# Hot Spots and Side-Chain Choice on a Salicylate Hydroxylase Surface

The target is salicylate hydroxylase from Sphingorhabdus, shown here as a sequence that may be one domain of it. The binder is a small helical protein.

Target sequence: MKLDAELRFAVADLYATYAACIDDGRFEEWPELFTDDAWYRIVARENYDRDLPLSVVSLKGKPMMRDRVYGISSTIFHAPYYQRHIISTPLLFVSEEAVVHATANYAVFRTKRDMDADIYNIGQYLDEIVSTEGGLRFRKKFCVYDNDIIPNSLIYPV

Starting binder sequence: QRYLGLTREELERLAEKMRKRIGSDDPELDAALQVLRNSDDPRQIEIAAMNLASNYGIFRFLN

This is the structural model for those sequences.
Amino acid sequence: MKLDAELRFAVADLYATYAACIDDGRFEEWPELFTDDAWYRIVARENYDRDLPLSVVSLKGKPMMRDRVYGISSTIFHAPYYQRHIISTPLLFVSEEAVVHATANYAVFRTKRDMDADIYNIGQYLDEIVSTEGGLRFRKKFCVYDNDIIPNSLIYPV
Amino acid sequence: QRYLGLTREELERLAEKMRKRIGSDDPELDAALQVLRNSDDPRQIEIAAMNLASNYGIFRFLN
């Protein structure tokens, strides 16, 4: 796999699709952006930097990601709000195993009724992306967040 | 002190119930239990509480 313009645009399309599916509330599509064996984490920067095992969210495999999506629709009681992902252009490196290693800054804002937008979660994606017959998919997405204080519940994927 | 409305002891008790219910290796749950039992850092305890809520649905068990 060669890091060329075609690959860079395909990666950009993957991140745009990722943000759009979450922000449009199409949560059933979110797990399908991952491989069957993917690992998704939301982890405090301190814990990641110190190689501590505990994260806020850790979903190993697509079945666990589908279970989380089910939980959003059936068990979470919350006031309506909008959210918006802003994702930087990623830094890319292709390994000898043809895995695309991607590092991107992310910010997720939310807009609650009666309030201006605030910062929901901000940090860096540390991702692994692989080519499949259906296109590029995340094999790993670690959302390493910088927030010192986070909301009581991280309901939606970041 | 309370984390997501629960004391540390309540969180530990719920995590132990979940660990028993799962019945197999679960390193993330074991990490949360280790923090709840042994950590002196309130921020790590809060992360463990959020992990239990997010990954294991402990609030369903409270109802």

The structures and the verdicts on binding below are all computed; nothing was measured.

The site combined several chemistries. Target L52, P53 and L54 formed a nonpolar loop, leading into S55 and the strand residues V56, V57 and S58. Nearby lay the acidic E46 with N47, and a second loop running from D148 through I149, I150 and P151 to N152. The binder met this surface mainly with its second and third helices. Each mutant below was made from the current lead, beginning with the starting design.

## 1. R43->I and I47->T

Both edits fell on the binder's third helix. R43 had formed a salt bridge with target D148, while I47 had packed against L54 and V56. Tagged with this pair, the binder was now predicted to bind the target far less readily, and the lead stayed as it was. The model placed neither new side chain with confidence. Isoleucine cannot replace arginine's charge opposite D148, which probably contributed.

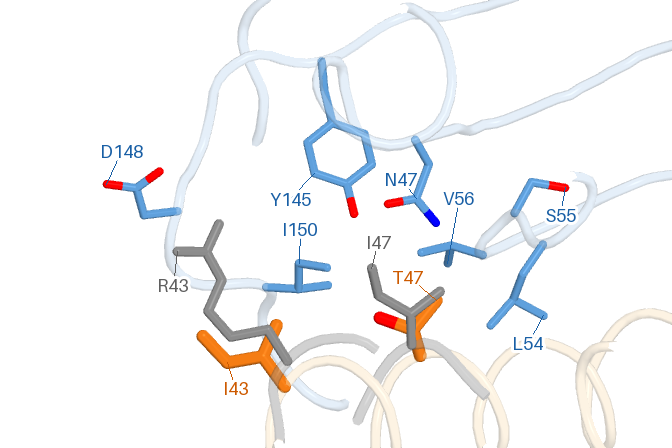
Close-up of I47->T and R43->I, old side chains gray and new ones orange, with target residues including L54, V56 and D148 in blue. Throughout, dashed lines are the polar contacts of just the one model drawn; the text goes by what most predictions agree on, which may be fewer bonds.

## 2. P27->E and E46->R

P27, on helix 2, and the binder's own E46, on helix 3, had no steady contact with the target. Here the two edits were predicted to raise binding by a wide margin, and the mutant became the current lead. R46 hydrogen-bonded to N152 and to the backbone of I150, whereas E27 only grazed P53. Elsewhere, M50 now packed on N152, and the S54 side chain bonded to the backbone of V56. The long, polar arginine likely helped by reaching the second loop, though the pair was not separated.

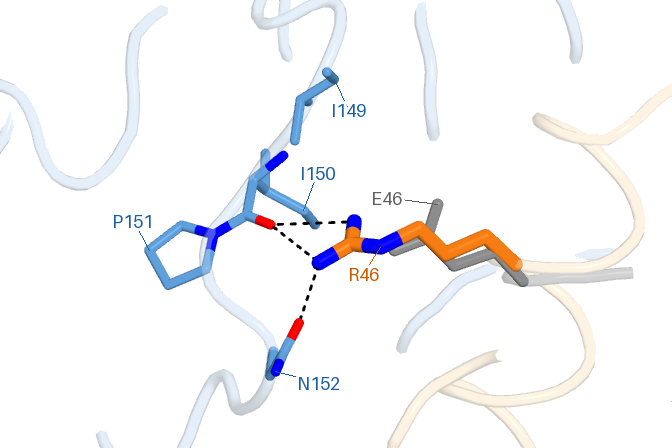
Close-up of E46->R with target residues I149, I150, P151 and N152.

## 3. Q44->N and R46->H

Q44 had hydrogen-bonded to target N47, and R46 to N152 and the backbone of I150. With both edits, the predicted affinity of the binder for the target fell steeply, so the mutant was dropped. Neither replacement had a dependable modelled position. Both side chains are shorter than those they replaced, so lost reach is a plausible cause.

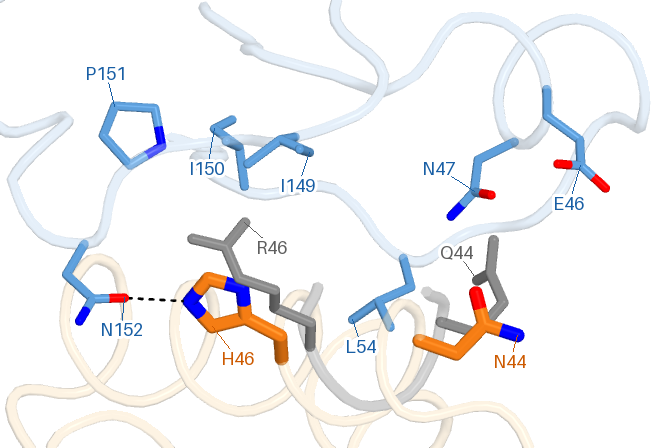
Close-up of R46->H and Q44->N with target residues including N47, I150 and N152.

## 4. E28->L and A32->L

On helix 2, E28 had hydrogen-bonded to S55 and S58 and packed on S58; A32 had made only slight contact with L54. When these edits were applied, contact with the target was expected to weaken greatly, and the lead was kept. The new leucines could not be placed reliably. Leucine cannot form glutamate's side-chain hydrogen bonds, but the model does not show whether that loss, or the added bulk at 32, drove the result.

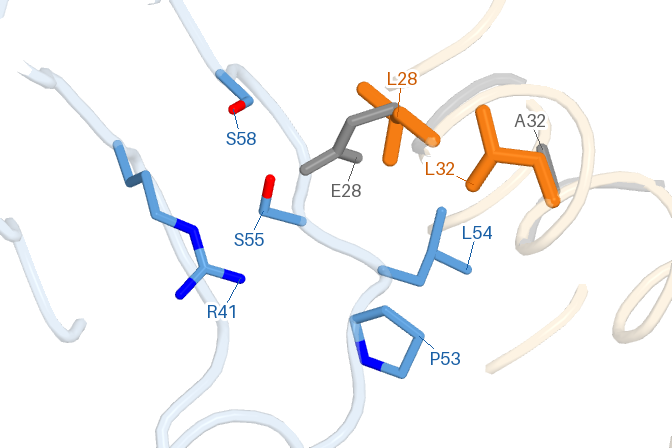
Close-up of E28->L and A32->L, laid onto the earlier design's pose, with target residues including P53, L54, S55 and S58.

## 5. I47->E and N51->S

I47 had packed on L54. N51 had done the same while hydrogen-bonding to the backbone of S55. Carrying both edits, the binder was, in relation to the current lead, predicted to be severely impaired in binding, and it was set aside. E47 bonded to N47, and S51 kept the bond to S55, but both lost their packing on L54, as did V35. Q44 also lost its bond to N47. A charged side chain probably suits the nonpolar L54 poorly.

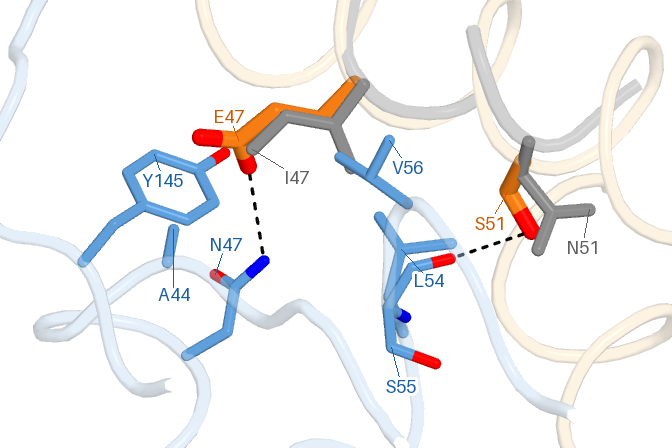
Close-up of I47->E and N51->S with target residues including N47, L54, S55 and V56.

## 6. E28->L and D41->L

E28 still bonded to S55 and S58. D41, in the loop before helix 3, sat close to target E46, an acid beside an acid. Tagged with these edits, the binder was now predicted to bind the target much less readily, and the lead did not change. No trustworthy placement emerged for either leucine. Removing the like charge at 41 brought no visible rescue, and the contacts do not explain why.

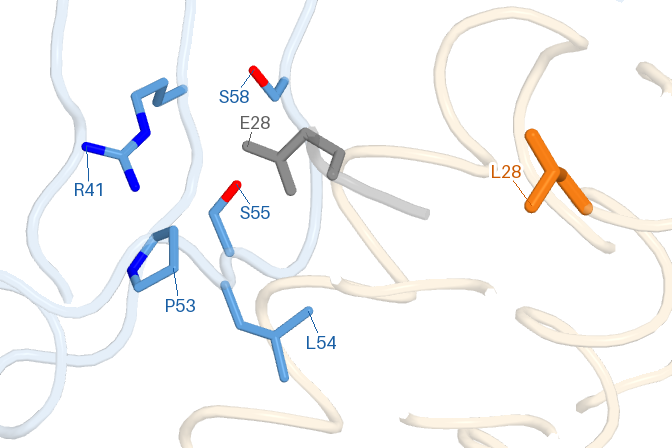
Close-up of E28->L, laid onto the earlier design's pose, with target residues including P53, L54, S55 and S58.

## 7. D41->L and N51->T

D41 again lay near target E46, and N51 packed on L54 while bonding to the backbone of S55. Here the two edits were predicted to lower binding severely, and the mutant was not carried forward. The positions of both new side chains remained uncertain, so the model offers no clear reason.

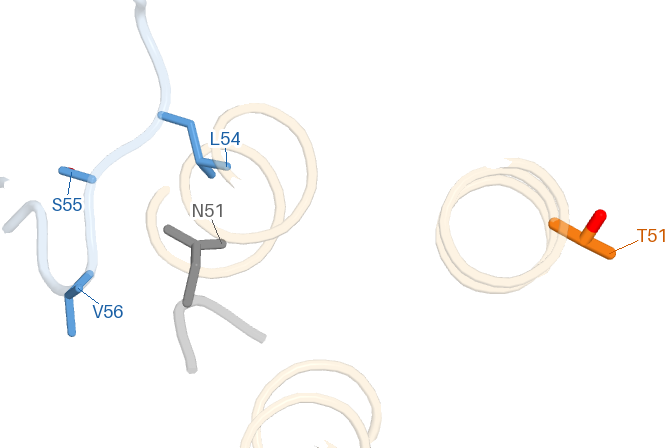
Close-up of N51->T, laid onto the earlier design's pose, with target residues L54, S55 and V56.

## 8. A31->F and S54->N

A31, on helix 2, had packed on P53 and L54. The side chain of S54, on helix 3, had bonded to the backbone of V56. With both edits, the predicted affinity of the binder for the target rose plainly, and the mutant became the current lead. F31 also covered L52, and N54 kept its bond while packing on V57. E28 now packed on P53 and L54, though V35 left L54. The larger aromatic ring probably covered the nonpolar loop better, but the gain belongs to the pair.

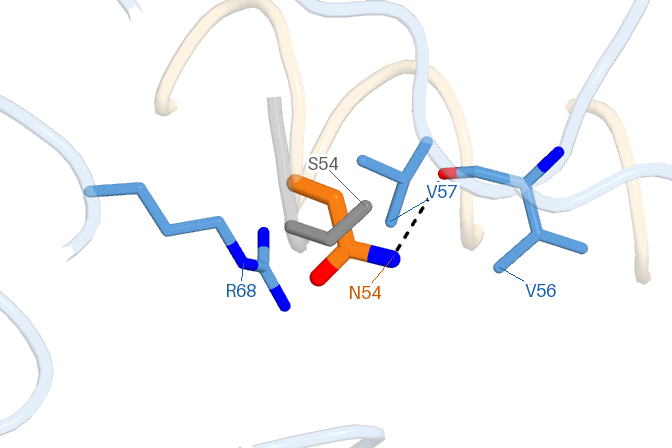
Close-up of S54->N with target residues V56, V57 and R68.

## 9. E28->F and A32->N

E28 had packed on P53 and L54 and hydrogen-bonded to S55 and S58; A32 had only brushed L54. When these edits were applied, contact with the target was expected to weaken drastically, and the lead was retained. The model gave no reliable placement for F28 or N32, leaving the cause open.

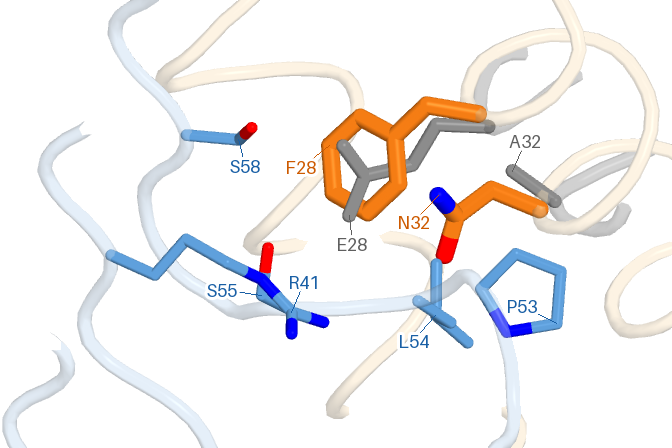
Close-up of E28->F and A32->N, laid onto the earlier design's pose, with target residues including P53, L54, S55 and S58.

## 10. L4->V and F31->M

L4, in a loop, had packed on N152, and F31 on L52, P53 and L54. Carrying both edits, the binder was, in relation to the current lead, predicted to be plainly impaired in binding, and it was dropped. V4 kept its contact, but M31 held only P53. E27 and E28 lost packing on the same loop. The loss of the aromatic ring at 31 is a likely contributor.

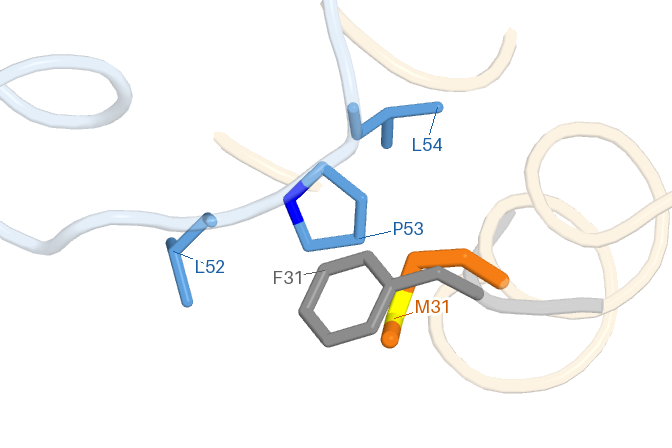
Close-up of F31->M with target residues L52, P53 and L54.

## 11. F31->V and R43->E

F31 had packed across L52, P53 and L54, while R43 had formed salt bridges with target E46 and D148. Tagged with this pair, the binder was now predicted to bind the target far less readily, and the lead stood. V31 reached only P53, and E43 made marginal contact with D148. Placing an acid near two target acids probably introduced repulsion.

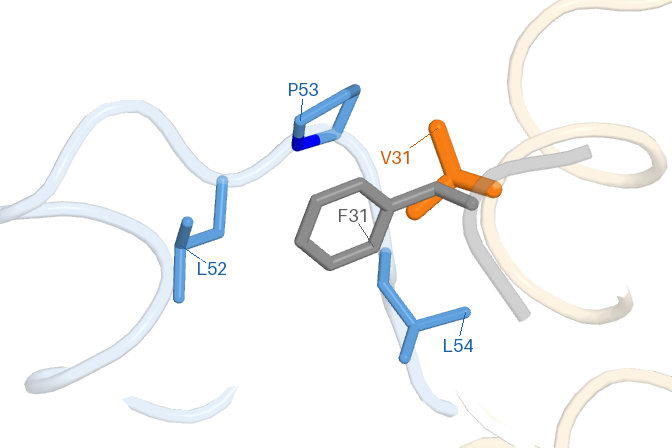
Close-up of F31->V with target residues L52, P53 and L54.

## 12. M50->D and N51->F

M50 had packed on V56, I150 and N152; N51 had packed on L54 and bonded to the backbone of S55. Here the edits were predicted to lower binding plainly, and the mutant was discarded. D50 touched only V56, and F51 packed on L54 and S55 without the hydrogen bond. A short, charged aspartate likely suited the nonpolar V56 and I150 poorly.

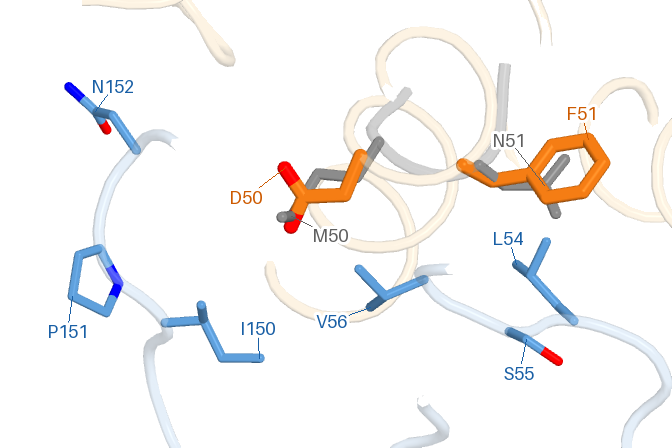
Close-up of M50->D and N51->F with target residues including L54, S55, V56 and I150.

## 13. F31->I and M50->W

F31 had covered L52, P53 and L54, and M50 had packed on V56, I150 and N152. With both edits, the predicted affinity of the binder for the target fell plainly, so the lead was kept. I31 lost L52, while W50 gained I149 but lost N152. E28 formed a salt bridge with target K60 but left P53 and L54. The smaller, non-aromatic side chain at 31 may have covered the loop less well.

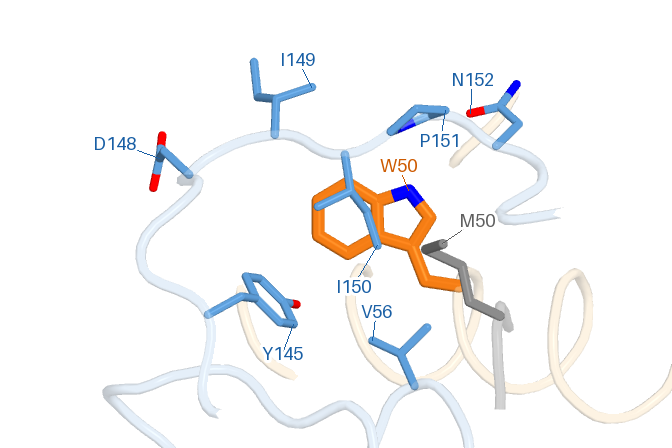
Close-up of M50->W with target residues including V56, I149, I150 and N152.

## 14. R43->Q and R46->L

R43 had bridged target E46 and D148, and R46 had bonded to N152 and the backbone of I150. When these edits were applied, contact with the target was expected to weaken greatly, and the mutant went no further. Q43 and L46 made only faint contacts. Both edits removed a positive charge, and L46 also lost hydrogen-bonding ability, which probably explains much of the fall.

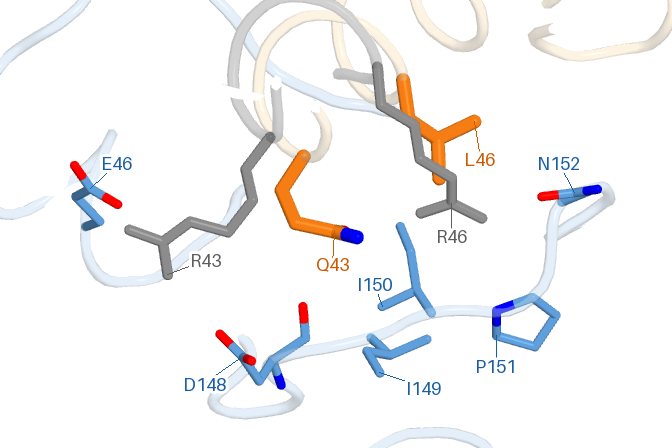
Close-up of R46->L and R43->Q with target residues including E46, D148, I150 and N152.

## 15. E28->M and N51->S

E28 had packed on P53 and L54 and bonded to S55 and S58; N51 had packed on L54 and bonded to the backbone of S55. Carrying both edits, the binder was, in relation to the current lead, predicted to be plainly improved in binding, and it became the new lead. M28 packed on P53, L54, S55 and S58, and S51 kept its backbone bond. N55 gained bonds to the backbones of S55 and V56, while R43 lost its bridge to E46. Methionine's nonpolar side chain probably suited P53 and L54, although the pair was not separated.

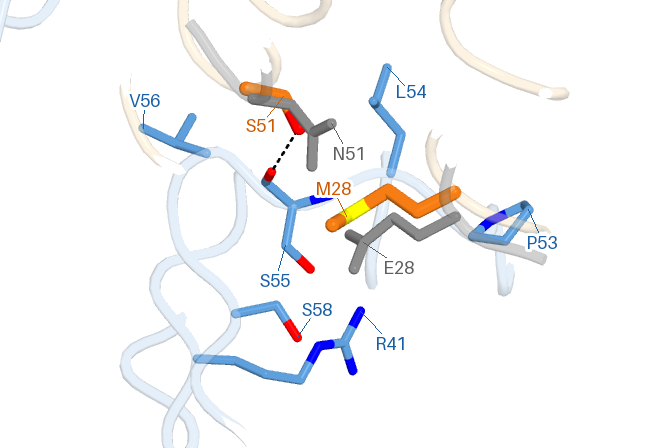
Close-up of E28->M and N51->S with target residues including P53, L54, S55 and S58.

## 16. L4->M and F31->I

L4 had packed on N152, and F31 on L52, P53 and L54. Tagged with these edits, the binder was now predicted to bind the target far less readily, and the lead was unchanged. M4 kept N152, but I31 lost L52. R46 lost its bond to the backbone of I150, and M28 its packing on S58. New salt bridges, from E27 to K60 and from R43 to E46, did not offset the fall. Weaker coverage by the smaller I31 may have contributed.

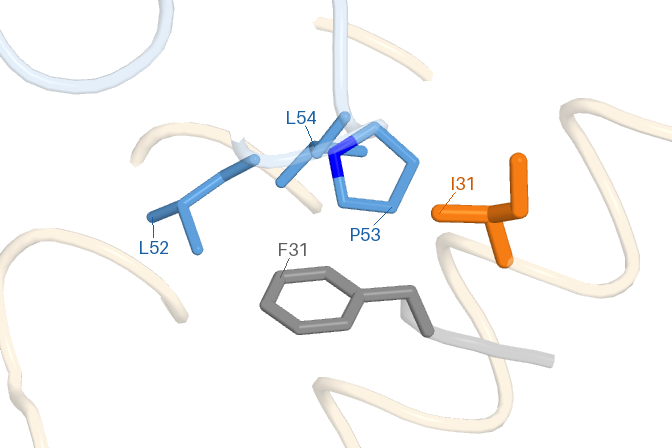
Close-up of F31->I with target residues L52, P53 and L54.

## 17. D41->K and I47->Y

D41 had sat near target E46, and I47 had packed on L54. Here the edits were predicted to lower binding severely, and the mutant was rejected. Neither new side chain was placed with confidence. Lysine might have been expected to favor E46, so charge alone does not explain the result; tyrosine's extra bulk at 47 is one possibility.

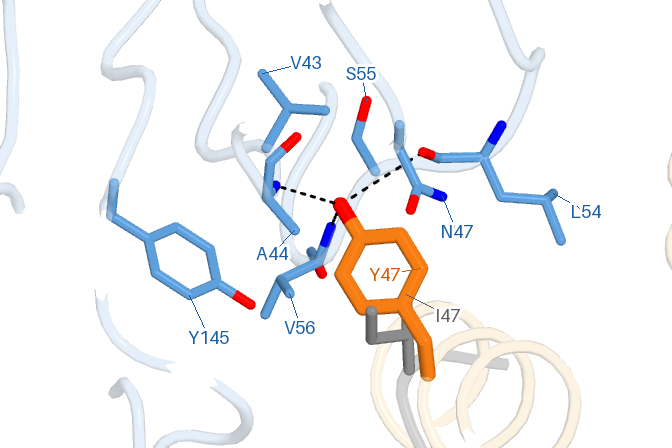
Close-up of I47->Y with target residues including A44, N47, L54 and V56.

## The final design

The best design overall was the mutant from section 15, predicted to bind far better than the start. It carried P27->E, E28->M, A31->F, E46->R, N51->S and S54->N.

Final binder sequence: QRYLGLTREELERLAEKMRKRIGSDDEMLDFALQVLRNSDDPRQIRIAAMSLANNYGIFRFLN

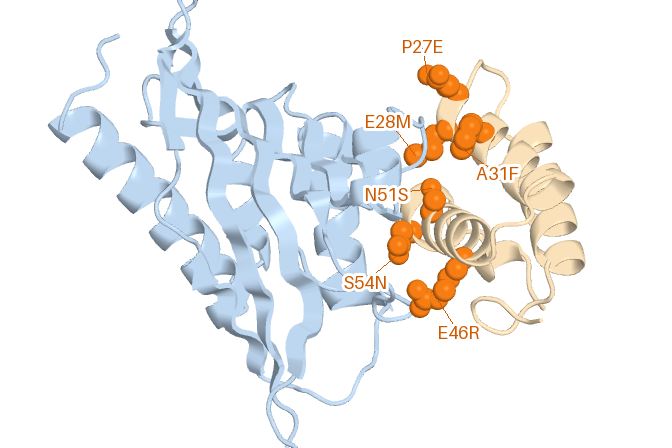
The whole final complex, with the target pale blue, the binder pale orange and the side chains that differ from the start shown as orange spheres.

## What this target wants from a binder

The predictions favor a nonpolar helix 2 face against target L52, P53 and L54. Phenylalanine at 31 was the best choice seen; methionine, valine and isoleucine each lost contact there and accompanied weaker predictions. Position 28 is subtler: methionine appeared in a gain, but leucine and phenylalanine only in large losses, so being nonpolar is not enough.

On helix 3, the predictions favor arginine at 43, facing D148, and at 46, reaching I150 and N152. Every replacement of either arginine accompanied a large fall. Isoleucine at 47 and methionine at 50 appear to suit their largely nonpolar surroundings; threonine, glutamate and tyrosine at 47, and aspartate and tryptophan at 50, all came with losses. Small or polar side chains that bond to the target's backbone look useful at 51 and 54: serine at 51 and asparagine at 54 both appeared in gains, though serine at 51 also appeared in a loss alongside I47->E.

The predictions advise against acids at 43, 47 and 50, and against assuming that D41 should go because it lies near target E46: leucine and lysine there both accompanied large losses. As every mutant combined two edits, these are preferences to test one at a time, not proven rules.